# Shaping an antibody against the Pdp3 PWWP domain

The target is the PWWP domain of PWWP domain-containing protein 3 (Pdp3) from Schizosaccharomyces pombe. The site spans strands, loops and a helix, mixing aromatic rings, prolines and leucines with charged side chains.

Target sequence: NGEYVLAKMSSFPWWPARVASQKSIPTEVRERLKRNFRMDNGIFVQFLPSRDYAIISSSNVLPLTVD

Starting antibody Fv: VH: QVQLVQSGAEVKKPGASVKVSCKASGYTSKHYLINWMRQAPGQGLEWMGWIFVVVGFTTYADKFQGRVTFTLDTSISTAYMELSRLRSDDTAVYYCARALDDGNGYFDYWGQGTLVTVSS VL: DVVMTQSPLSLPVTLGQPASISCRSSQSVVSIMGDNLLHWYLQKPGQSPQLLIYLASNRYSGVPDRFSGSGSGTDFTLKISRVEAEDVGVYYCMQAKYPPPTFGQGTKLEIK

Folding the sequences together gives this model.
Amino acid sequence: NGEYVLAKMSSFPWWPARVASQKSIPTEVRERLKRNFRMDNGIFVQFLPSRDYAIISSSNVLPLTVD
Amino acid sequence: QVQLVQSGAEVKKPGASVKVSCKASGYTSKHYLINWMRQAPGQGLEWMGWIFVVVGFTTYADKFQGRVTFTLDTSISTAYMELSRLRSDDTAVYYCARALDDGNGYFDYWGQGTLVTVSS
Amino acid sequence: DVVMTQSPLSLPVTLGQPASISCRSSQSVVSIMGDNLLHWYLQKPGQSPQLLIYLASNRYSGVPDRFSGSGSGTDFTLKISRVEAEDVGVYYCMQAKYPPPTFGQGTKLEIK
């Protein structure tokens, strides 16, 4: 939760995001994300530096680590 | 007081490279990105990409992919932009600007700009 | 890329009169949370840009209240209720929803 990741959506390059807790996202927004992405189980992310969210399968999320 | 200070103006010949620095001061956190923009004379602003200070991750605009490199020297809180294989249409003022990683996407502090002139 | 179109590109204004600048995006810049990811900057002559309005309608710290922003989705407006001499410069809108972030062409405000 709160960690930096790279997230992949089909039409976009791997893009930096932060992992978002389910509690930090209103219930109605979480349900809209699940419907829009056709995904009940996934990782909620907030893309940098925007305030937009997505739900992404774990196979399309890579951790970003401090070098 | 947050401040971004850039290196001085440069005059280059076509085919050369230029490296512009952007020194950050007054920050208490490393949770921000340094964005790079340029502005050709009499023209608008063009985003070139960013570097994420905490991890050093870079994203380049497609137009500049392969010609631009962003780096950091965290020991002196300085970001660098290097643009290679310069051509006359790279003549512009280059800006660095901060965006916080809180998801708002706006650039709240800007450097003073660095004029790069490319002429034969 | 999302295209940001500003109008007018040149805006001569009499001191003390209102000014209005339009910004239209080629697609909606509203986040899933309902926020308009649209920001306004002013570049005064010889200076770097400075943030004026963020999230379409919020004045940044230190920005006079004669500046206001409005709009949603694809259509946005920056208004100055009474233009002052220090308001001269080029105004840019920028969207931050879709990478890459993109700017409008700029609107040059001049005192006539």

Every structure here is computed, and every verdict on binding comes from a prediction rather than a measurement. Antibody residues are labelled HC (heavy chain) or LC (light chain), and unlabelled residues belong to the target. Numbering is sequential along each chain. Each trial is compared with the baseline, the best design so far.

## The heavy chain around Tyr4 and Trp15

Trial 1 combines HC p.His31Ala with LC p.Leu37Asp. The histidine lies against Tyr4 and hydrogen-bonds to it, while the leucine touches Arg51. The prediction is essentially unchanged, so the baseline stays. The alanine only grazes Tyr4, and the aspartate sits near the similarly charged Asp52. Both look unhelpful, and the contacts do not explain the tolerance.

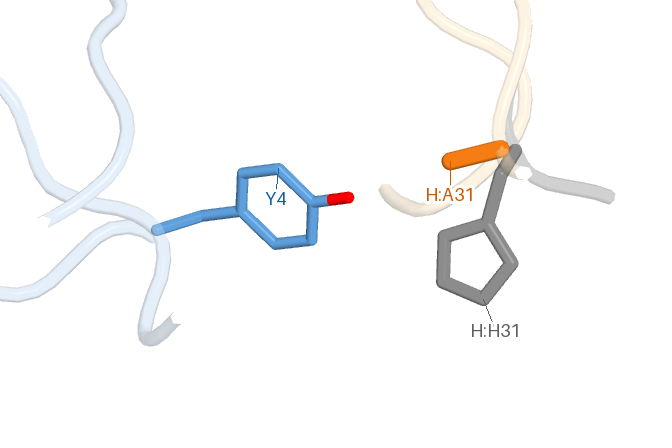
HC p.His31Ala beside Tyr4, with the old side chain in gray, the new one in orange and the target in blue. Only one of the repeated predictions is pictured each time, with dashes for its possible hydrogen bonds; some don't hold up in repeat predictions, and the text doesn't count them.

Trial 2, HC p.Trp50Val, replaces a ring system that rests against Trp15, Pro16, Leu48 and Pro49. The variant is predicted to bind worse and is dropped. Its position on the target is too uncertain to read contacts from, but valine is probably too small to cover this nonpolar patch.

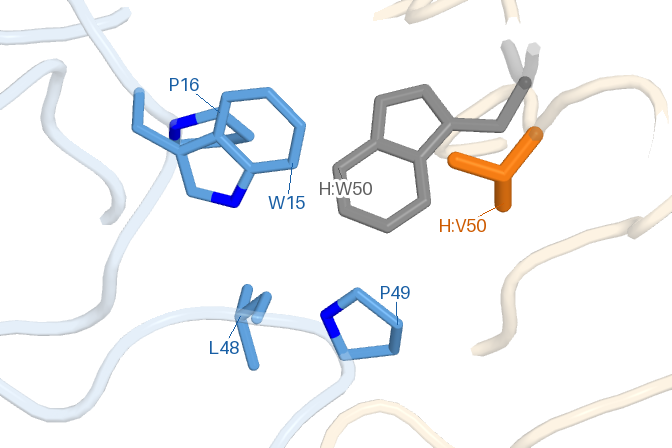
HC p.Trp50Val with target residues Trp15, Pro16, Leu48 and Pro49.

## Both chains along Pro49 to Tyr53

Trial 3 pairs HC p.Gly103Thr with LC p.Ile32Arg. The glycine shares a backbone hydrogen bond with Arg51, and the isoleucine nestles among Val29, Arg32, Leu33 and Tyr53. The calculation finds little difference, and neither mutation is kept. The threonine's backbone bonds to Pro49, while the arginine reaches Met9 and Ala54 and forms a salt bridge with Asp52. Charge pairing may offset the lost hydrophobic contact.

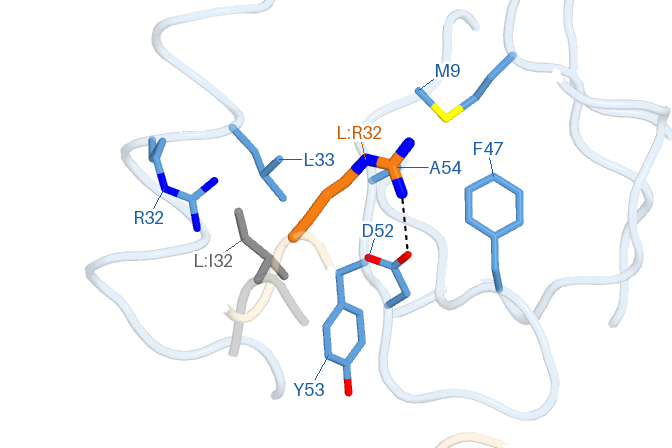
LC p.Ile32Arg among target residues including Met9, Arg32, Leu33, Asp52 and Tyr53.

Trial 4 makes LC p.Ser31His and LC p.Leu55Phe, where the serine touches Asp52 and the leucine skims Arg51. Predicted binding stays level, leaving the baseline in place. The histidine contacts Arg51, Asp52 and Tyr53, but the phenylalanine finds no lasting partner. Losses elsewhere, including the backbone bond from HC Gly105 to Pro49, may cancel any gain.

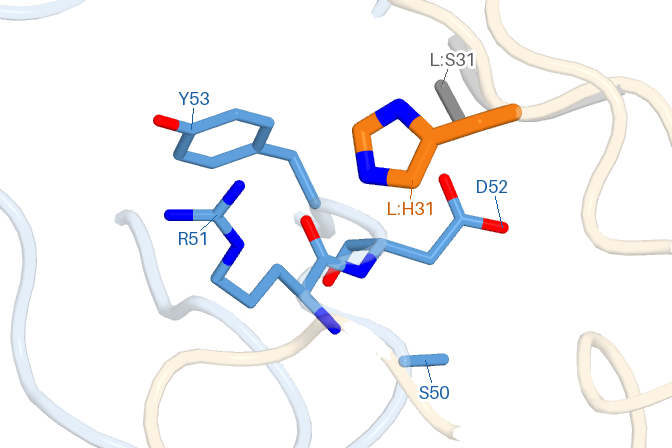
LC p.Ser31His beside target residues Ser50, Arg51, Asp52 and Tyr53.

Trial 5 joins HC p.His31Ile to HC p.Gly103Thr, changing residues that hydrogen-bond to Tyr4 and Arg51 respectively. The prediction is roughly a tie, and the baseline holds. The isoleucine just brushes Tyr4 and Arg18, as the threonine does Arg51, suggesting that neither original bond is essential.

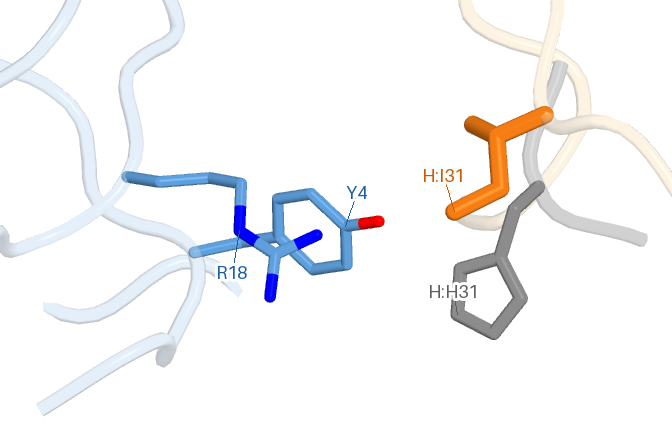
HC p.His31Ile near target residues Tyr4 and Arg18.

Trial 6 introduces HC p.Asn104His and LC p.Pro99Met. The asparagine hydrogen-bonds to Arg51 and, backbone to backbone, to Pro49; the proline leans on Trp15. The pair is disfavored by the calculation and discarded. The model gives no reliable arrangement of the complex, and neither mutation can be singled out.

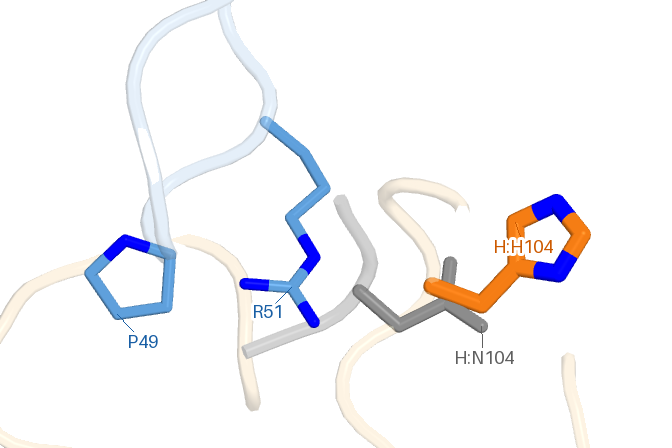
HC p.Asn104His with target residues Pro49 and Arg51.

Trial 7, LC p.Ser31Thr, adds a methyl group to the serine next to Asp52. It comes out ahead in the prediction and becomes the baseline. The threonine touches both Arg51 and Asp52, and HC Val54 gains contact with Val66. Since histidine reaches further in trial 4 without a net benefit, a compact fit may matter more here than reach.

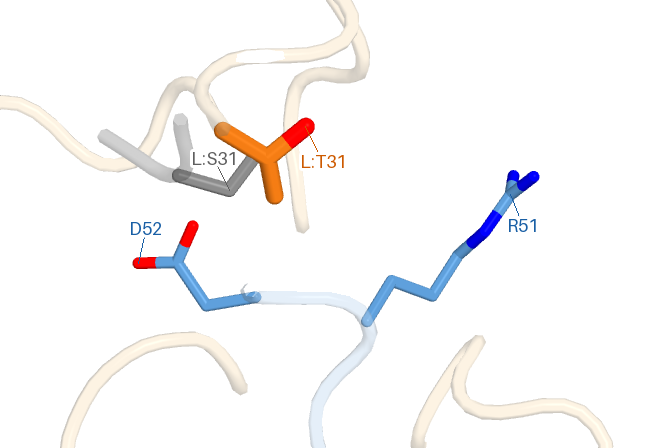
LC p.Ser31Thr beside target residues Arg51 and Asp52.

## Around Arg18, Pro16 and Pro49

Trial 8 combines HC p.Ala99Thr and HC p.Asp101Glu. The alanine has no consistent target contact, while the aspartate hydrogen-bonds to Tyr4 and forms a salt bridge with Arg18. The pair is predicted to strengthen binding greatly, and both mutations are carried forward. The threonine meets Pro49, and the longer glutamate keeps both polar partners while reaching Leu48. Better filling of the space around Leu48 and Pro49 is a likely reason, though the credit cannot be divided.

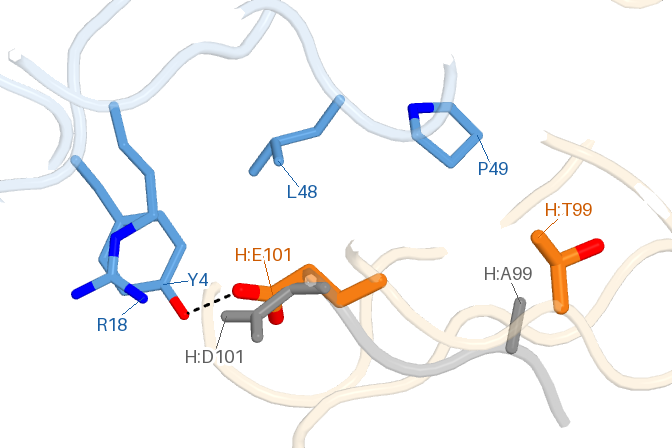
HC p.Asp101Glu and HC p.Ala99Thr with target residues Tyr4, Arg18, Leu48 and Pro49.

Trial 9 makes HC p.Phe57Tyr and HC p.Asp102Glu. The phenylalanine covers Leu6 and Pro16, and the aspartate lies along Arg51. Predicted binding hardly moves, so neither is retained. Both replacements preserve those contacts, and the glutamate adds a salt bridge to Arg18, perhaps of little value because HC Glu101 already pairs with that charge.

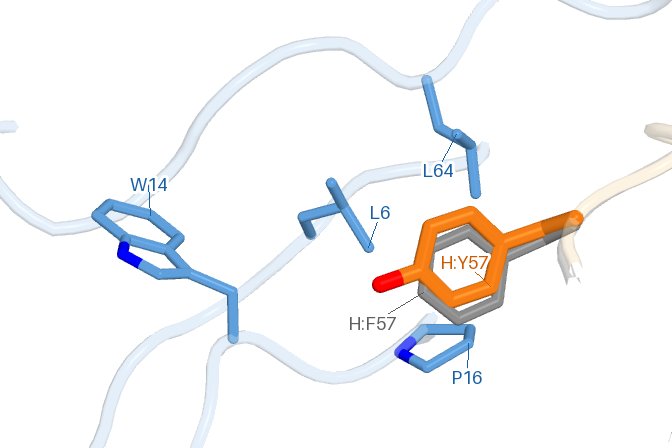
HC p.Phe57Tyr among target residues Leu6, Trp14, Pro16 and Leu64.

Trial 10 couples HC p.Phe57Tyr, again over Leu6 and Pro16, with HC p.Asn104Pro, at a residue whose backbone bonds to Pro49. The calculation has no clear preference, and the baseline stands. The tyrosine additionally touches Leu64. Proline, which has no amide hydrogen, loses the bond to Pro49, but HC Gly105 forms one and may compensate.

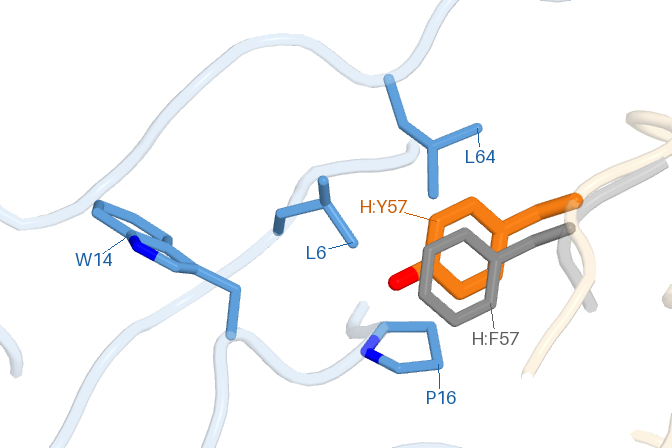
HC p.Phe57Tyr shown against target residues Leu6, Trp14, Pro16 and Leu64.

## The helix, Arg51 and Asp67

Trial 11, LC p.Ile32Lys, changes the side chain resting against Arg32, Leu33 and Tyr53. It is predicted to bind about as well as the baseline and is set aside. The lysine still touches Leu33 and hydrogen-bonds to the Tyr53 backbone. Like arginine earlier, it keeps this position's backbone bonds to Arg32 and Asp52, which may explain the tolerance.

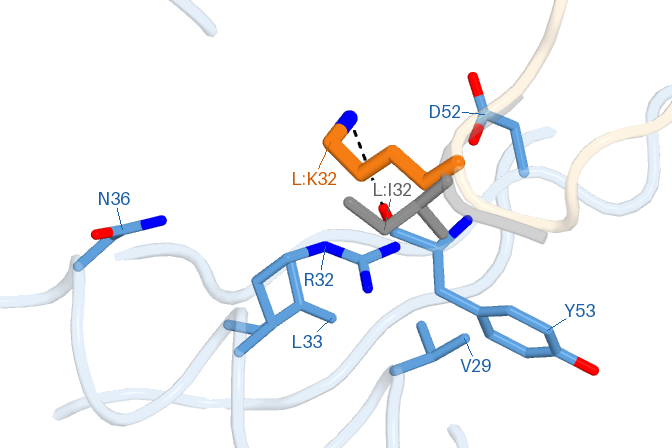
LC p.Ile32Lys with target residues including Val29, Arg32, Leu33, Asp52 and Tyr53.

Trial 12 brings together HC p.Gly56Arg and HC p.Asn104Tyr. The glycine has no regular partner, and the asparagine holds Pro49 through its backbone. The combination is predicted to stabilize the complex and becomes the baseline. The arginine forms a salt bridge with Asp67, and nearby HC Val54 gains a backbone bond to the same residue. The tyrosine keeps the Pro49 bond and lies against Arg51. Either mutation, or both, could account for the gain.

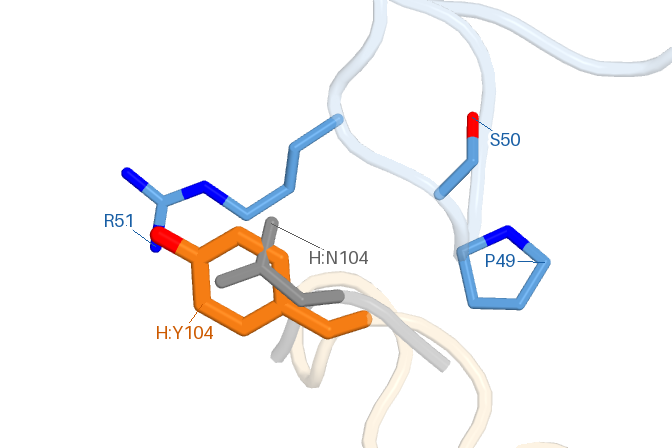
HC p.Asn104Tyr beside target residues Pro49, Ser50 and Arg51.

Trial 13 tests HC p.Gly105Val with LC p.Lys97Gln. The glycine lightly touches Pro49, and the lysine makes a salt bridge with Asp52. This variant comes out behind in the prediction and is not kept. The valine presses against Pro49 and Ser50, the glutamine offers Asp52 only a hydrogen bond, and HC Arg56 loses Asp67. Crowding or lost charge pairing could be responsible, although the Asp52 bridge also disappears in trial 11 without evident cost.

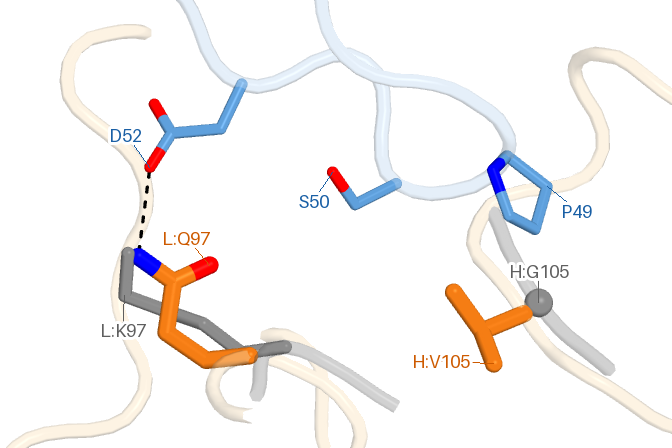
HC p.Gly105Val and LC p.Lys97Gln with target residues Pro49, Ser50 and Asp52.

## The heavy chain around Leu48

Trial 14 applies HC p.Phe57Tyr and HC p.Asp102Glu to the current baseline, where the ring still covers Leu6 and Pro16 and the aspartate touches Arg51. Computed binding is again much the same, and the baseline is unchanged. The extra salt bridge to Arg18 returns, apparently still adding little, while LC Lys97 loses its bridge to Asp52.

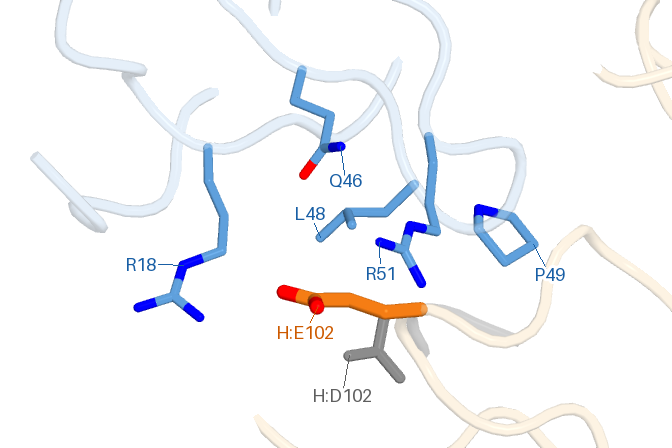
HC p.Asp102Glu near target residues Arg18, Gln46, Leu48, Pro49 and Arg51.

Trial 15, HC p.Leu33Phe, replaces a leucine that contacts Pro49. The mutation is favored by the calculation and joins the baseline. The phenylalanine spans Pro16, Leu48 and Pro49, and HC Glu101 regains contact with Leu48. Aromatic faces often sit well against proline rings, so the broader side chain probably covers this patch more completely.

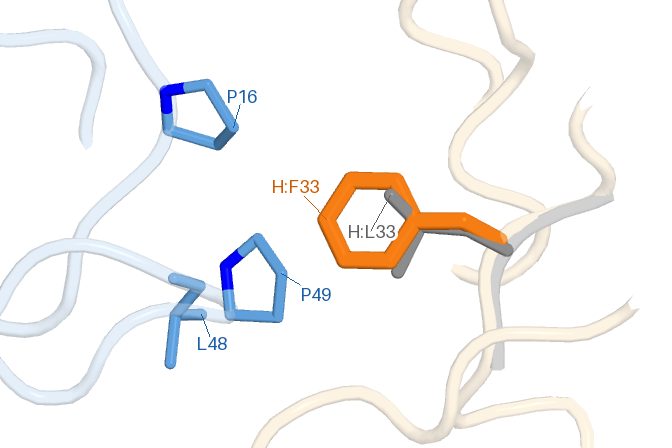
HC p.Leu33Phe with target residues Pro16, Leu48 and Pro49.

Trial 16 pairs HC p.Glu101Ile with HC p.Tyr104Pro. The glutamate engages Tyr4, Arg18 and Leu48, and the tyrosine holds Pro49 and Arg51. The variant is predicted to bind far worse and is rejected. The isoleucine keeps only nonpolar contact with Tyr4, the proline scarcely reaches Pro49 and Arg51, and HC Val54 loses its hold on the target. Proline's tolerance in trial 10 points toward the lost glutamate, but here proline replaces a tyrosine, so both mutations may contribute.

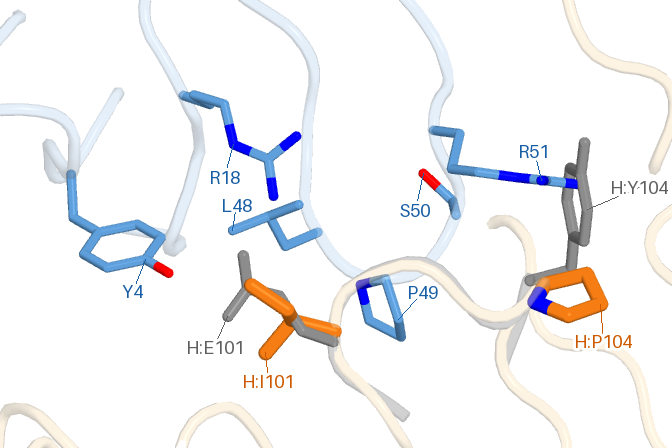
HC p.Glu101Ile and HC p.Tyr104Pro with target residues including Tyr4, Arg18, Leu48, Pro49 and Arg51.

## The interface as a whole

The best design is that of trial 15, predicted to bind far better than the start. It carries LC p.Ser31Thr and the HC mutations p.Leu33Phe, p.Gly56Arg, p.Ala99Thr, p.Asp101Glu and p.Asn104Tyr.

Final sequence: VH: QVQLVQSGAEVKKPGASVKVSCKASGYTSKHYFINWMRQAPGQGLEWMGWIFVVVRFTTYADKFQGRVTFTLDTSISTAYMELSRLRSDDTAVYYCARTLEDGYGYFDYWGQGTLVTVSS VL: DVVMTQSPLSLPVTLGQPASISCRSSQSVVTIMGDNLLHWYLQKPGQSPQLLIYLASNRYSGVPDRFSGSGSGTDFTLKISRVEAEDVGVYYCMQAKYPPPTFGQGTKLEIK

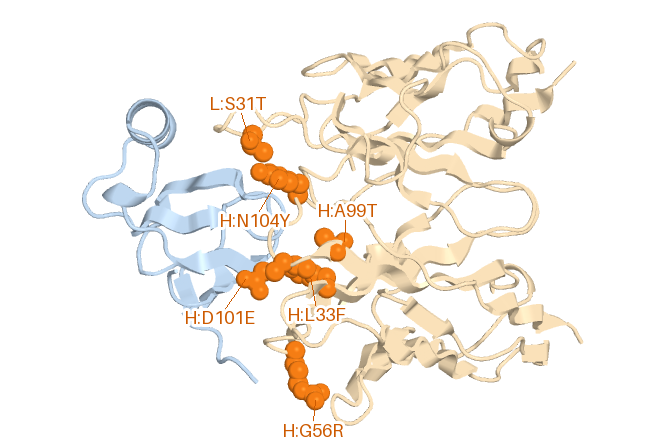
The whole final complex, with the target in pale blue, the antibody in pale orange and side chains that differ from the start as orange spheres.

The predictions favor aromatic cover over Trp15, Pro16, Leu48 and Pro49, supplied by HC Phe33, HC Trp50 and HC Phe52, with single mutations supporting the first two. They also favor a compact LC Thr31 beside Asp52. Other preferences rest on paired mutations: HC Glu101 between Tyr4 and Arg18 together with HC Thr99 at Pro49, and a positive HC Arg56 facing Asp67 together with an aromatic HC Tyr104 along Arg51.

HC positions 31, 57, 102 and 103 and LC position 32 accept the replacements tried without predicted gain, even when a salt bridge is added. The calculations argue against shrinking HC Trp50 and, most strongly, against exchanging HC Glu101 and HC Tyr104 together for nonpolar residues. More tentatively, they favor leaving HC Gly105 small, LC Lys97 charged and LC Pro99 against Trp15.